The binder covers a broad face of an archaeal Roadblock/LC7 domain-containing protein, where helices, strands and loops present hydrophobic patches among charged side chains. The binder itself is an antibody Fv. All structures and binding effects described here are computed, and none is measured.

Target sequence: MAPSALHWIEKDYSPRRWFAFMIEGVLRGLTDLEGVRVVLLVEQDGFVVHAQPAPLGIDSSVIESWNNLAKKAPSDALSTVVMEGGYLVLKPIQQRVLMTVCERSCNLGNVRRALQNLEWPS

Starting Fv: VH: QVQLVQSGAEVKKPGSSVKVSCKASGYSIRYGYIHWVRQAPGQGLEWIGYIIGYSGYEEYNQNFKDKATITADESTNTAYMELSSLRSEDTAFYFCARTDVSSEYWGQGTTVTVSS VL: DIQLTQSPSSLSASVGDRVTMSCKSSQSLGSSFMGFISLAWYQQKPGKAPKLLIYWASKLQSGVPSRFSGSGSGTDFTLTISSLQPEDIATYYCHQYRYGNTFGGGTKLEIK

This is the structural model for those sequences.
């Protein structure tokens, strides 16, 4: 567990902050997988709620394009987009989309399995 | 139109605390990340931490976990950074910065001076 | 934690020169796949807040002159100014954001 998790529990307790911490922990766990570069939690309107690494200059038109792909895919299944040099794996979660960007060198099976078995904070 | 305006310079005694404000205009602090960065006179940049406006998640540089507390108040559209147990080495310029997927804005900086 | 080492610590050049400066990370920040390499470059002029120039190692921030470019992957990164201008007098910092946030020590650029 990351040091920030322990720190949060000791200093402040609120339901909203607890869920945010848990979500960030999930995203960090995914970025620890070999070949995973960026993980985004995106609202239906394209707003990035959480990201690892923290968002810095990601083109909003790219996010919008990926969000549109997710909307056209089955709402209860992973979608894997094969791209030049890598993969984009889209997981619908409630009213949001978890977007995982992977290098070609990743173990896609491990990434997909981690996403399929993901326990999302409720 | 987007601006981040920080509170004025502070002169503090060792052992006291200081709370620097960062008021946003032109957008809501709910949308984006507010970072805090410091720079001691003549020195480089040092990242302190950030808060996610939407969710309230905070993350800190390990060196600041027992020193800094970052908060945000959506109703006044203002972020804050509080430094506790001030020491002379906390003398620095303190900047807030807002980042999101397409933009970055910096406050003008706040001088905090710690001296007896 | 990830450490960033910038070199040289200071640099002097003439208007019109091609200028390069280096940033080395203690850990890999990723390959050049899709440009998602968690490395940024900032320009800071005396008495001013830093200004973002480059993000994801090579992506030019909006409003930044095209004479600025970034390159590199893994642990080795370079900021280049293709034709130095008088207004480029500043200190330049690299910044990693893969896990946590770290700034390099800076490269101070002066014009002869």

Binder residues carry the prefix H: (heavy chain) or L: (light chain), and target residues carry none. Numbering is sequential along each chain and follows no antibody scheme. Each variant is made from, and compared with, the best design so far, called the parent.

## Variant 1: L:Tyr97

This variant has glycine in place of L:Tyr97, whose ring rests on Pro53 and Leu56 in a target loop. Predicted affinity decreases sharply, and the change is dropped. Glycine only grazes Pro53 and Ala54, so lost hydrophobic packing is the likely cause.

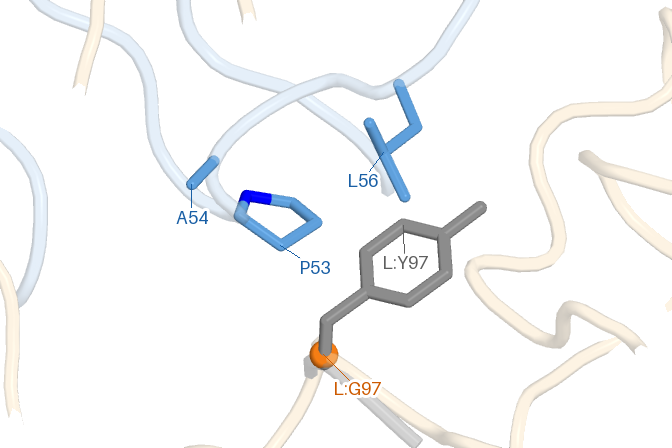
Glycine (orange) in place of L:Tyr97 (gray), with target residues Pro53, Ala54 and Leu56 in blue. Throughout, dashed lines are the polar contacts of just the one model drawn; only those that persist from model to model count as bonds in the text.

## Variant 2: H:Gly32 and L:Met34

Alanine in place of H:Gly32, which has no steady target contact, accompanies leucine in place of L:Met34, which lies against Met83. Computed binding goes up, and this variant becomes the parent. Leucine meets Gly85 and Glu103, while alanine still makes no lasting contact. A better leucine fit or a stiffer CDR-H1 could each contribute.

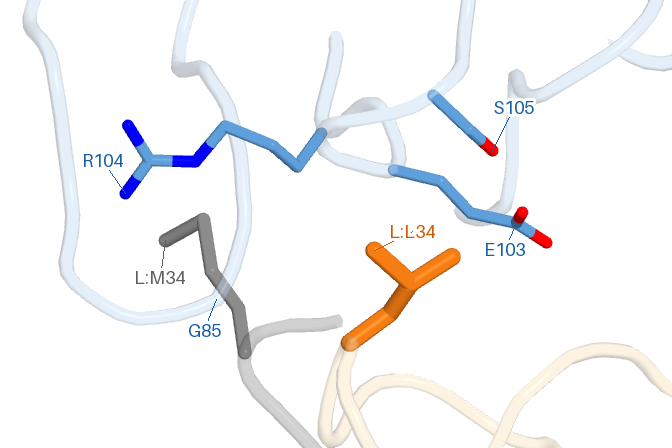
Leucine in place of L:Met34 near Gly85 and Glu103, with the old binder laid onto the new pose.

## Variant 3: H:Thr99 and L:Tyr55

The changes are tyrosine in place of H:Thr99 and aspartate in place of L:Tyr55. The old residues hydrogen-bond to the backbone of Pro55 and Gly57, respectively, and the threonine also touches Leu56. The pair is predicted to be strongly deleterious and is discarded. The new tyrosine rests on Pro55, and aspartate hardly reaches Gly57. Losing both hydrogen bonds probably loosens the hold on this loop.

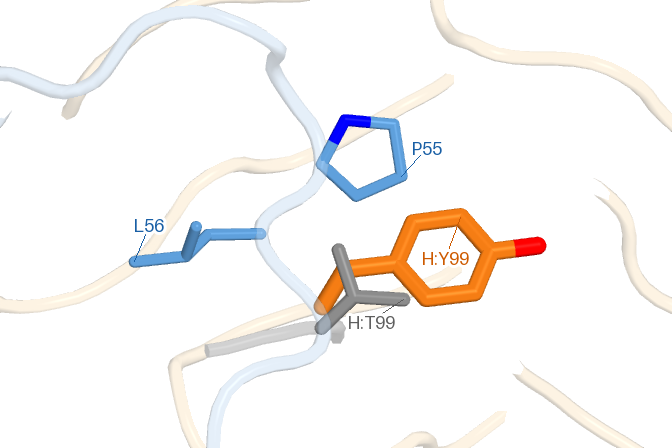
Tyrosine in place of H:Thr99, beside Pro55 and Leu56.

## Variant 4: H:Tyr31 and H:Tyr54

Arginine stands in place of both H:Tyr31, which touches Phe47, and H:Tyr54, which covers Arg16, Phe47 and Val49. Computed binding goes down, so the parent stays. Both arginines keep contact with Phe47 and form salt bridges to Asp45, and H:Arg54 adds one to Glu43. These ion pairs may not repay the loss of one or both rings.

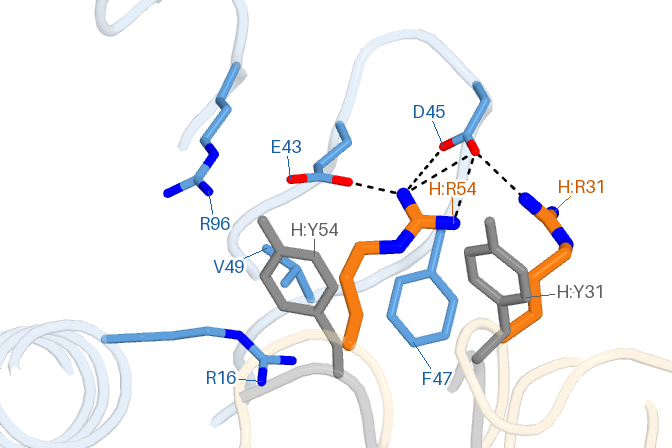
Arginines in place of H:Tyr31 and H:Tyr54, near Glu43, Asp45, Phe47 and Val49.

## Variant 5: H:Arg30 and L:Leu34

Tyrosine is introduced in place of H:Arg30, which sits near the like charge of Arg16, and in place of L:Leu34, which contacts Gly85 and Glu103. Predicted affinity decreases greatly, and neither is kept. H:Tyr30 hydrogen-bonds to Arg16, while L:Tyr34 shifts to Met83 and Glu84. The ring may be too bulky for the leucine's site, although the two effects cannot be separated.

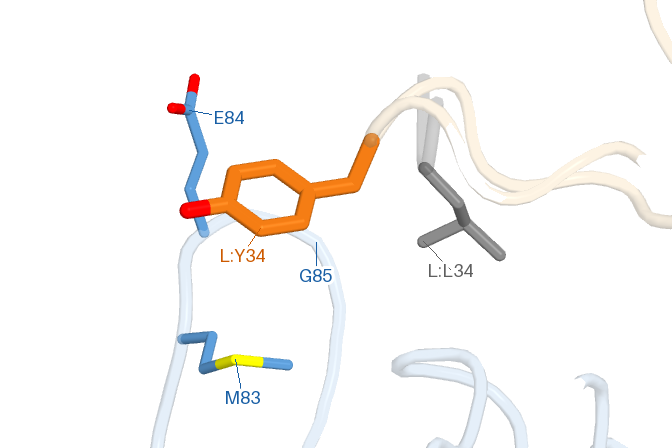
Tyrosine in place of L:Leu34 near Met83, Glu84 and Gly85, with the old binder laid onto the new pose.

## Variant 6: H:Gly56 and L:Arg98

Proline in place of H:Gly56, which brushes Arg17, is paired with glycine in place of L:Arg98, which lies against Arg37 and hydrogen-bonds to the backbone of Thr31 and Val36. Computed binding goes down steeply, and the parent remains. Neither new residue can be placed reliably, so lost hydrogen bonds and a strained CDR-H2 are only conjectures.

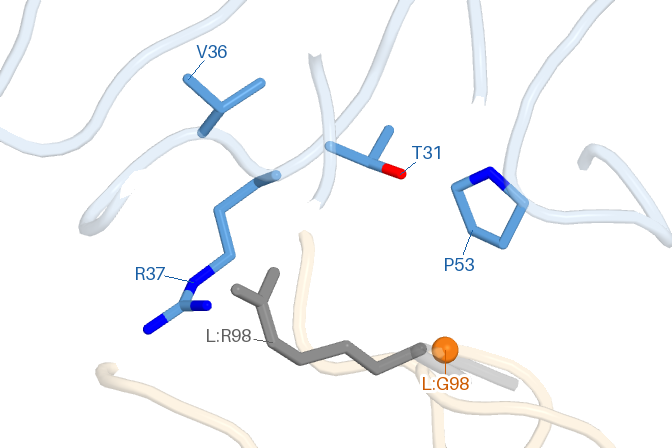
Glycine in place of L:Arg98, with Thr31, Val36 and Arg37.

## Variant 7: H:Tyr31 and L:Phe36

Arginine in place of H:Tyr31, the neighbour of Phe47, now comes with methionine in place of L:Phe36, which touches Arg37 and Val101. The combination is predicted to be beneficial and is carried forward. Arginine keeps Phe47 and pairs with Asp45. Methionine settles against Val38, Trp66 and Val101, and its backbone hydrogen-bonds to Arg37. The gain may come from the salt bridge, from a flexible side chain fitting a hydrophobic patch, or from both.

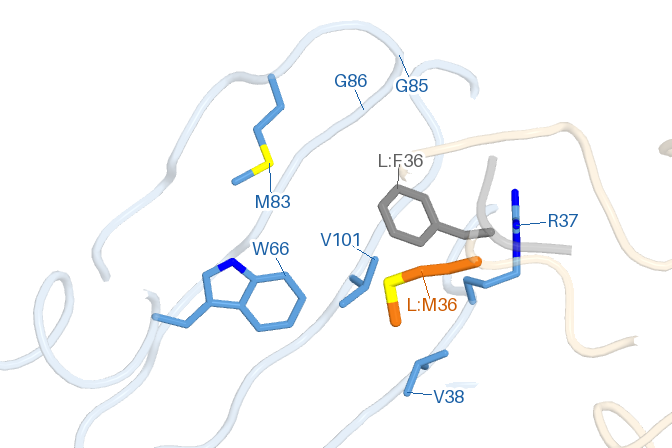
Methionine in place of L:Phe36, among Arg37, Val38, Trp66 and Val101.

## Variant 8: H:Tyr50 and H:Ile52

This variant carries arginine in place of H:Tyr50, which rests on Ala54, and leucine in place of H:Ile52, which skims Glu24, Val49 and His50. Predicted affinity decreases markedly, and both are dropped. The new side chains make only marginal contact. H:Tyr33 and H:Tyr57 each lose a hydrogen bond and H:Tyr54 leaves Phe47, which suggests that the surrounding tyrosines are displaced.

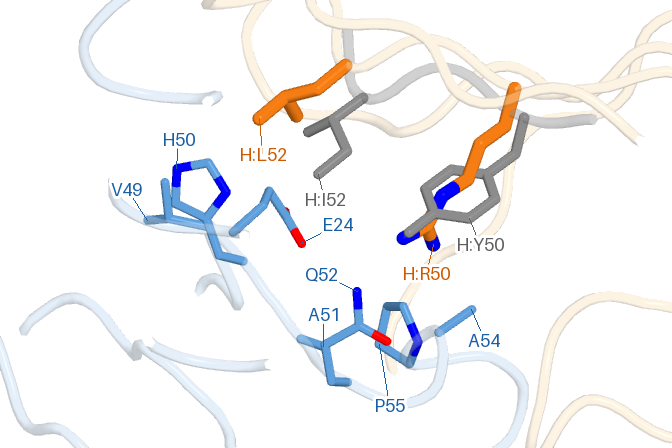
Arginine in place of H:Tyr50 and leucine in place of H:Ile52, near Glu24, His50 and Ala54.

## Variant 9: H:Tyr57 and L:Ser38

Histidine in place of H:Tyr57 is combined with arginine in place of L:Ser38. The tyrosine lies across helical Ala20, Phe21 and Glu24 and hydrogen-bonds to Arg28, whereas the serine just reaches Pro53. The pair is predicted to be highly deleterious and is set aside. The modelled pose is too uncertain to explain why, though a smaller ring could cover the helix less well.

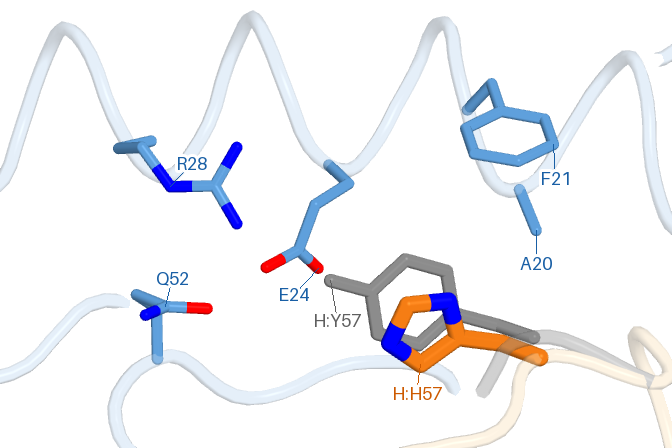
Histidine in place of H:Tyr57, with Ala20, Phe21, Glu24 and Arg28.

## Variant 10: L:Gly30 and L:Phe33

Histidine in place of L:Gly30, which grazes Arg37 and Glu103, joins methionine in place of L:Phe33, which covers Gly85, Gly86, Val101 and Cys102. Computed binding is essentially unchanged, and the parent is retained. Methionine keeps those contacts and adds Met83 and Glu103, while histidine scarcely engages. Hydrogen bonds gained by L:Ser32 and L:Ser38 may offset those lost by H:Ser102 and L:Ser31.

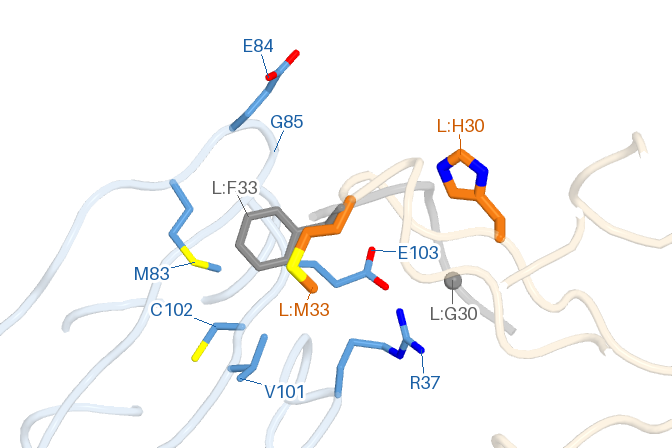
Histidine in place of L:Gly30 and methionine in place of L:Phe33, near Arg37, Met83, Gly85 and Glu103.

## Variant 11: H:Tyr54

Arginine in place of H:Tyr54 is now the only change. The tyrosine lies on Phe47 and Val49 and hydrogen-bonds to Arg96. Predicted affinity decreases, so tyrosine stays. Arginine keeps both hydrophobic neighbours and pairs with Glu43, but lacks the Arg96 bond. The site appears to prefer tyrosine to an added charge, which could also account for variant 4.

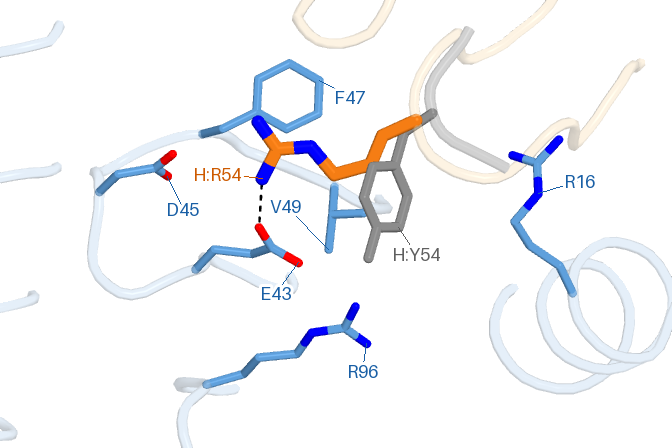
Arginine in place of H:Tyr54, with Glu43, Phe47, Val49 and Arg96.

## Variant 12: L:Phe33

Aspartate in place of L:Phe33 alters the side chain that covers Gly85, Gly86, Val101 and Cys102. Predicted affinity increases, giving a new parent. Aspartate touches Gly85, and its backbone hydrogen-bonds to Glu103 despite their like charges. L:Ser32 also gains a bond to Glu103, and L:Leu34 gains contact with Gly85 and Gly86. The benefit therefore seems to come from CDR-L1 resettling as a whole.

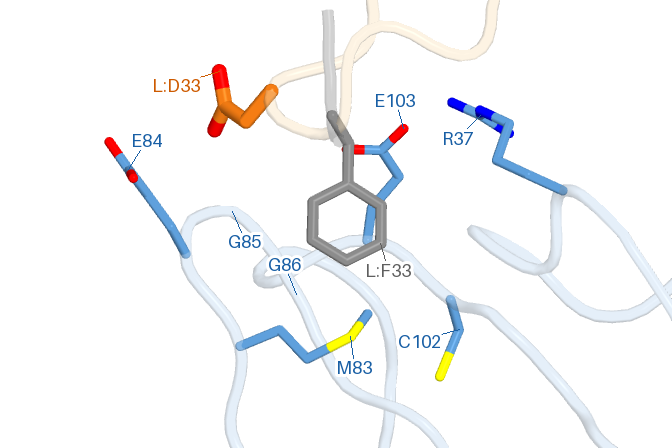
Aspartate in place of L:Phe33, beside Gly85, Gly86 and Glu103.

## Variant 13: H:Glu58 and L:Tyr55

Leucine in place of H:Glu58, which pairs with Arg17 and touches Phe21, accompanies glutamine in place of L:Tyr55, which hydrogen-bonds to the Gly57 backbone. Computed binding goes down, and neither is kept. Leucine only brushes Arg17, and glutamine touches Gly57 without bonding to it. Either missing polar interaction could be responsible.

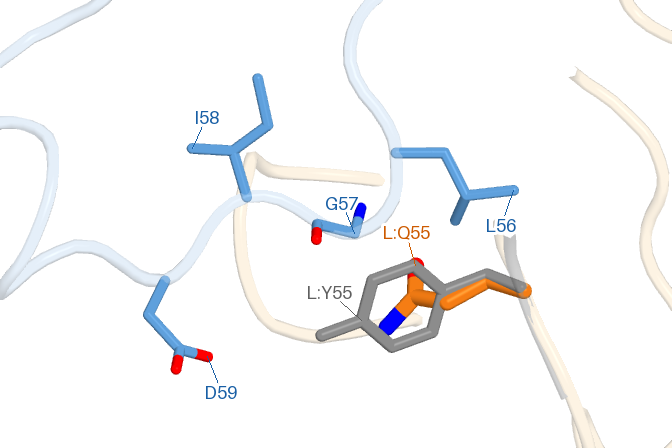
Glutamine in place of L:Tyr55, beside the loop from Leu56 to Asp59.

## Variant 14: H:Tyr54 and L:Leu34

Here phenylalanine is in place of H:Tyr54, which touches Arg16, Phe47 and Val49 and bonds to Arg96. Methionine is in place of L:Leu34, which covers Gly85, Gly86 and Val101 through Glu103. The pair is predicted to be deleterious, and the parent stands. Methionine keeps the same partners, whereas phenylalanine stays on Phe47 and Val49 but cannot bond to Arg96. This points tentatively to the missing hydroxyl, although methionine may contribute.

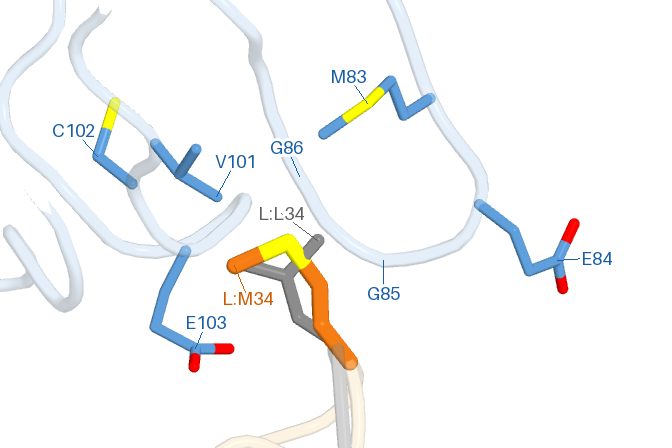
Methionine in place of L:Leu34, with Gly85, Gly86, Val101 and Glu103.

## Variant 15: L:Ser32

This variant has glycine in place of L:Ser32, a hydrogen-bond partner of Glu103. The change is predicted to be neutral and is not adopted. Glycine makes little contact with Glu103, suggesting that the bond is worth little, perhaps because water can replace it.

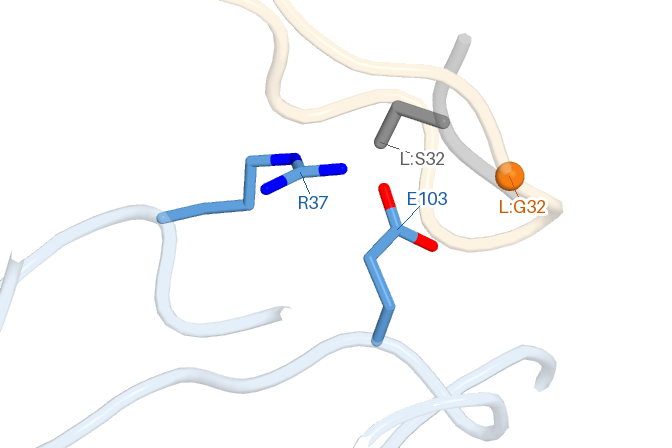
Glycine in place of L:Ser32, near Arg37 and Glu103.

## Variant 16: H:Ile52

Serine is introduced in place of H:Ile52, which rests against His50. Computed binding goes down sharply, and isoleucine is retained. Serine merely skims Glu24, while H:Tyr33, H:Ser102 and L:Arg98 each lose a hydrogen bond to the target backbone. Since the leucine-bearing variant 8 also disturbs other contacts, the branched shape of isoleucine may support the wider interface.

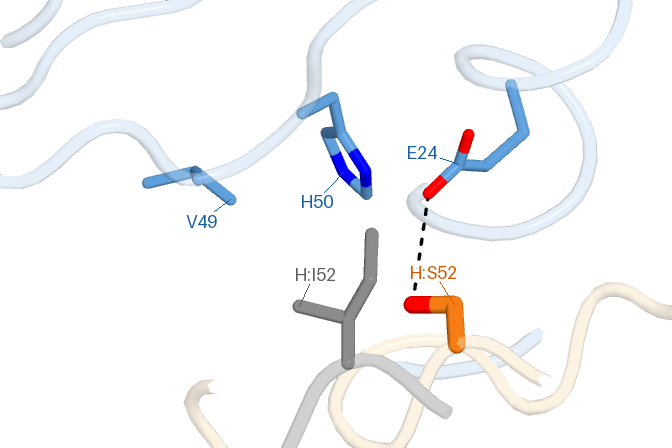
Serine in place of H:Ile52, with Glu24, Val49 and His50.

## The resulting interface

Variant 12 is the best design overall, with predicted binding far better than that of the starting Fv. It carries H:Arg31, H:Ala32, L:Asp33, L:Leu34 and L:Met36, and its interface is modelled with confidence.

Final Fv: VH: QVQLVQSGAEVKKPGSSVKVSCKASGYSIRRAYIHWVRQAPGQGLEWIGYIIGYSGYEEYNQNFKDKATITADESTNTAYMELSSLRSEDTAFYFCARTDVSSEYWGQGTTVTVSS VL: DIQLTQSPSSLSASVGDRVTMSCKSSQSLGSSDLGMISLAWYQQKPGKAPKLLIYWASKLQSGVPSRFSGSGSGTDFTLTISSLQPEDIATYYCHQYRYGNTFGGGTKLEIK

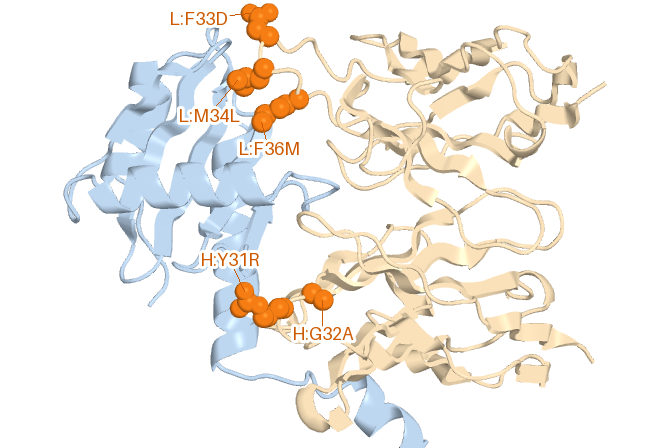
The final complex, with the target pale blue, the binder pale orange and side chains that differ from the start as orange spheres.

The predictions favor a binder that holds the Pro53 to Gly57 loop with an aromatic ring at L:Tyr97, covers Phe47 and Val49 with H:Tyr54, and keeps the branched, hydrophobic H:Ile52 beside His50. Paired changes give less direct support for H:Tyr50, H:Tyr57 and a compact H:Thr99, for hydrogen-bond donors at L:Tyr55 and L:Arg98, and for the acidic H:Glu58 facing Arg17.

In CDR-L1, they favor aspartate over phenylalanine at position 33. The nonaromatic hydrophobic residues L:Leu34 and L:Met36 are also favored, although they share the credit with H:Ala32 and H:Arg31, respectively. The changes to avoid are those that shrink L:Tyr97 or H:Ile52, remove side-chain hydrogen bonds to the target backbone, or trade H:Tyr54 for a salt bridge.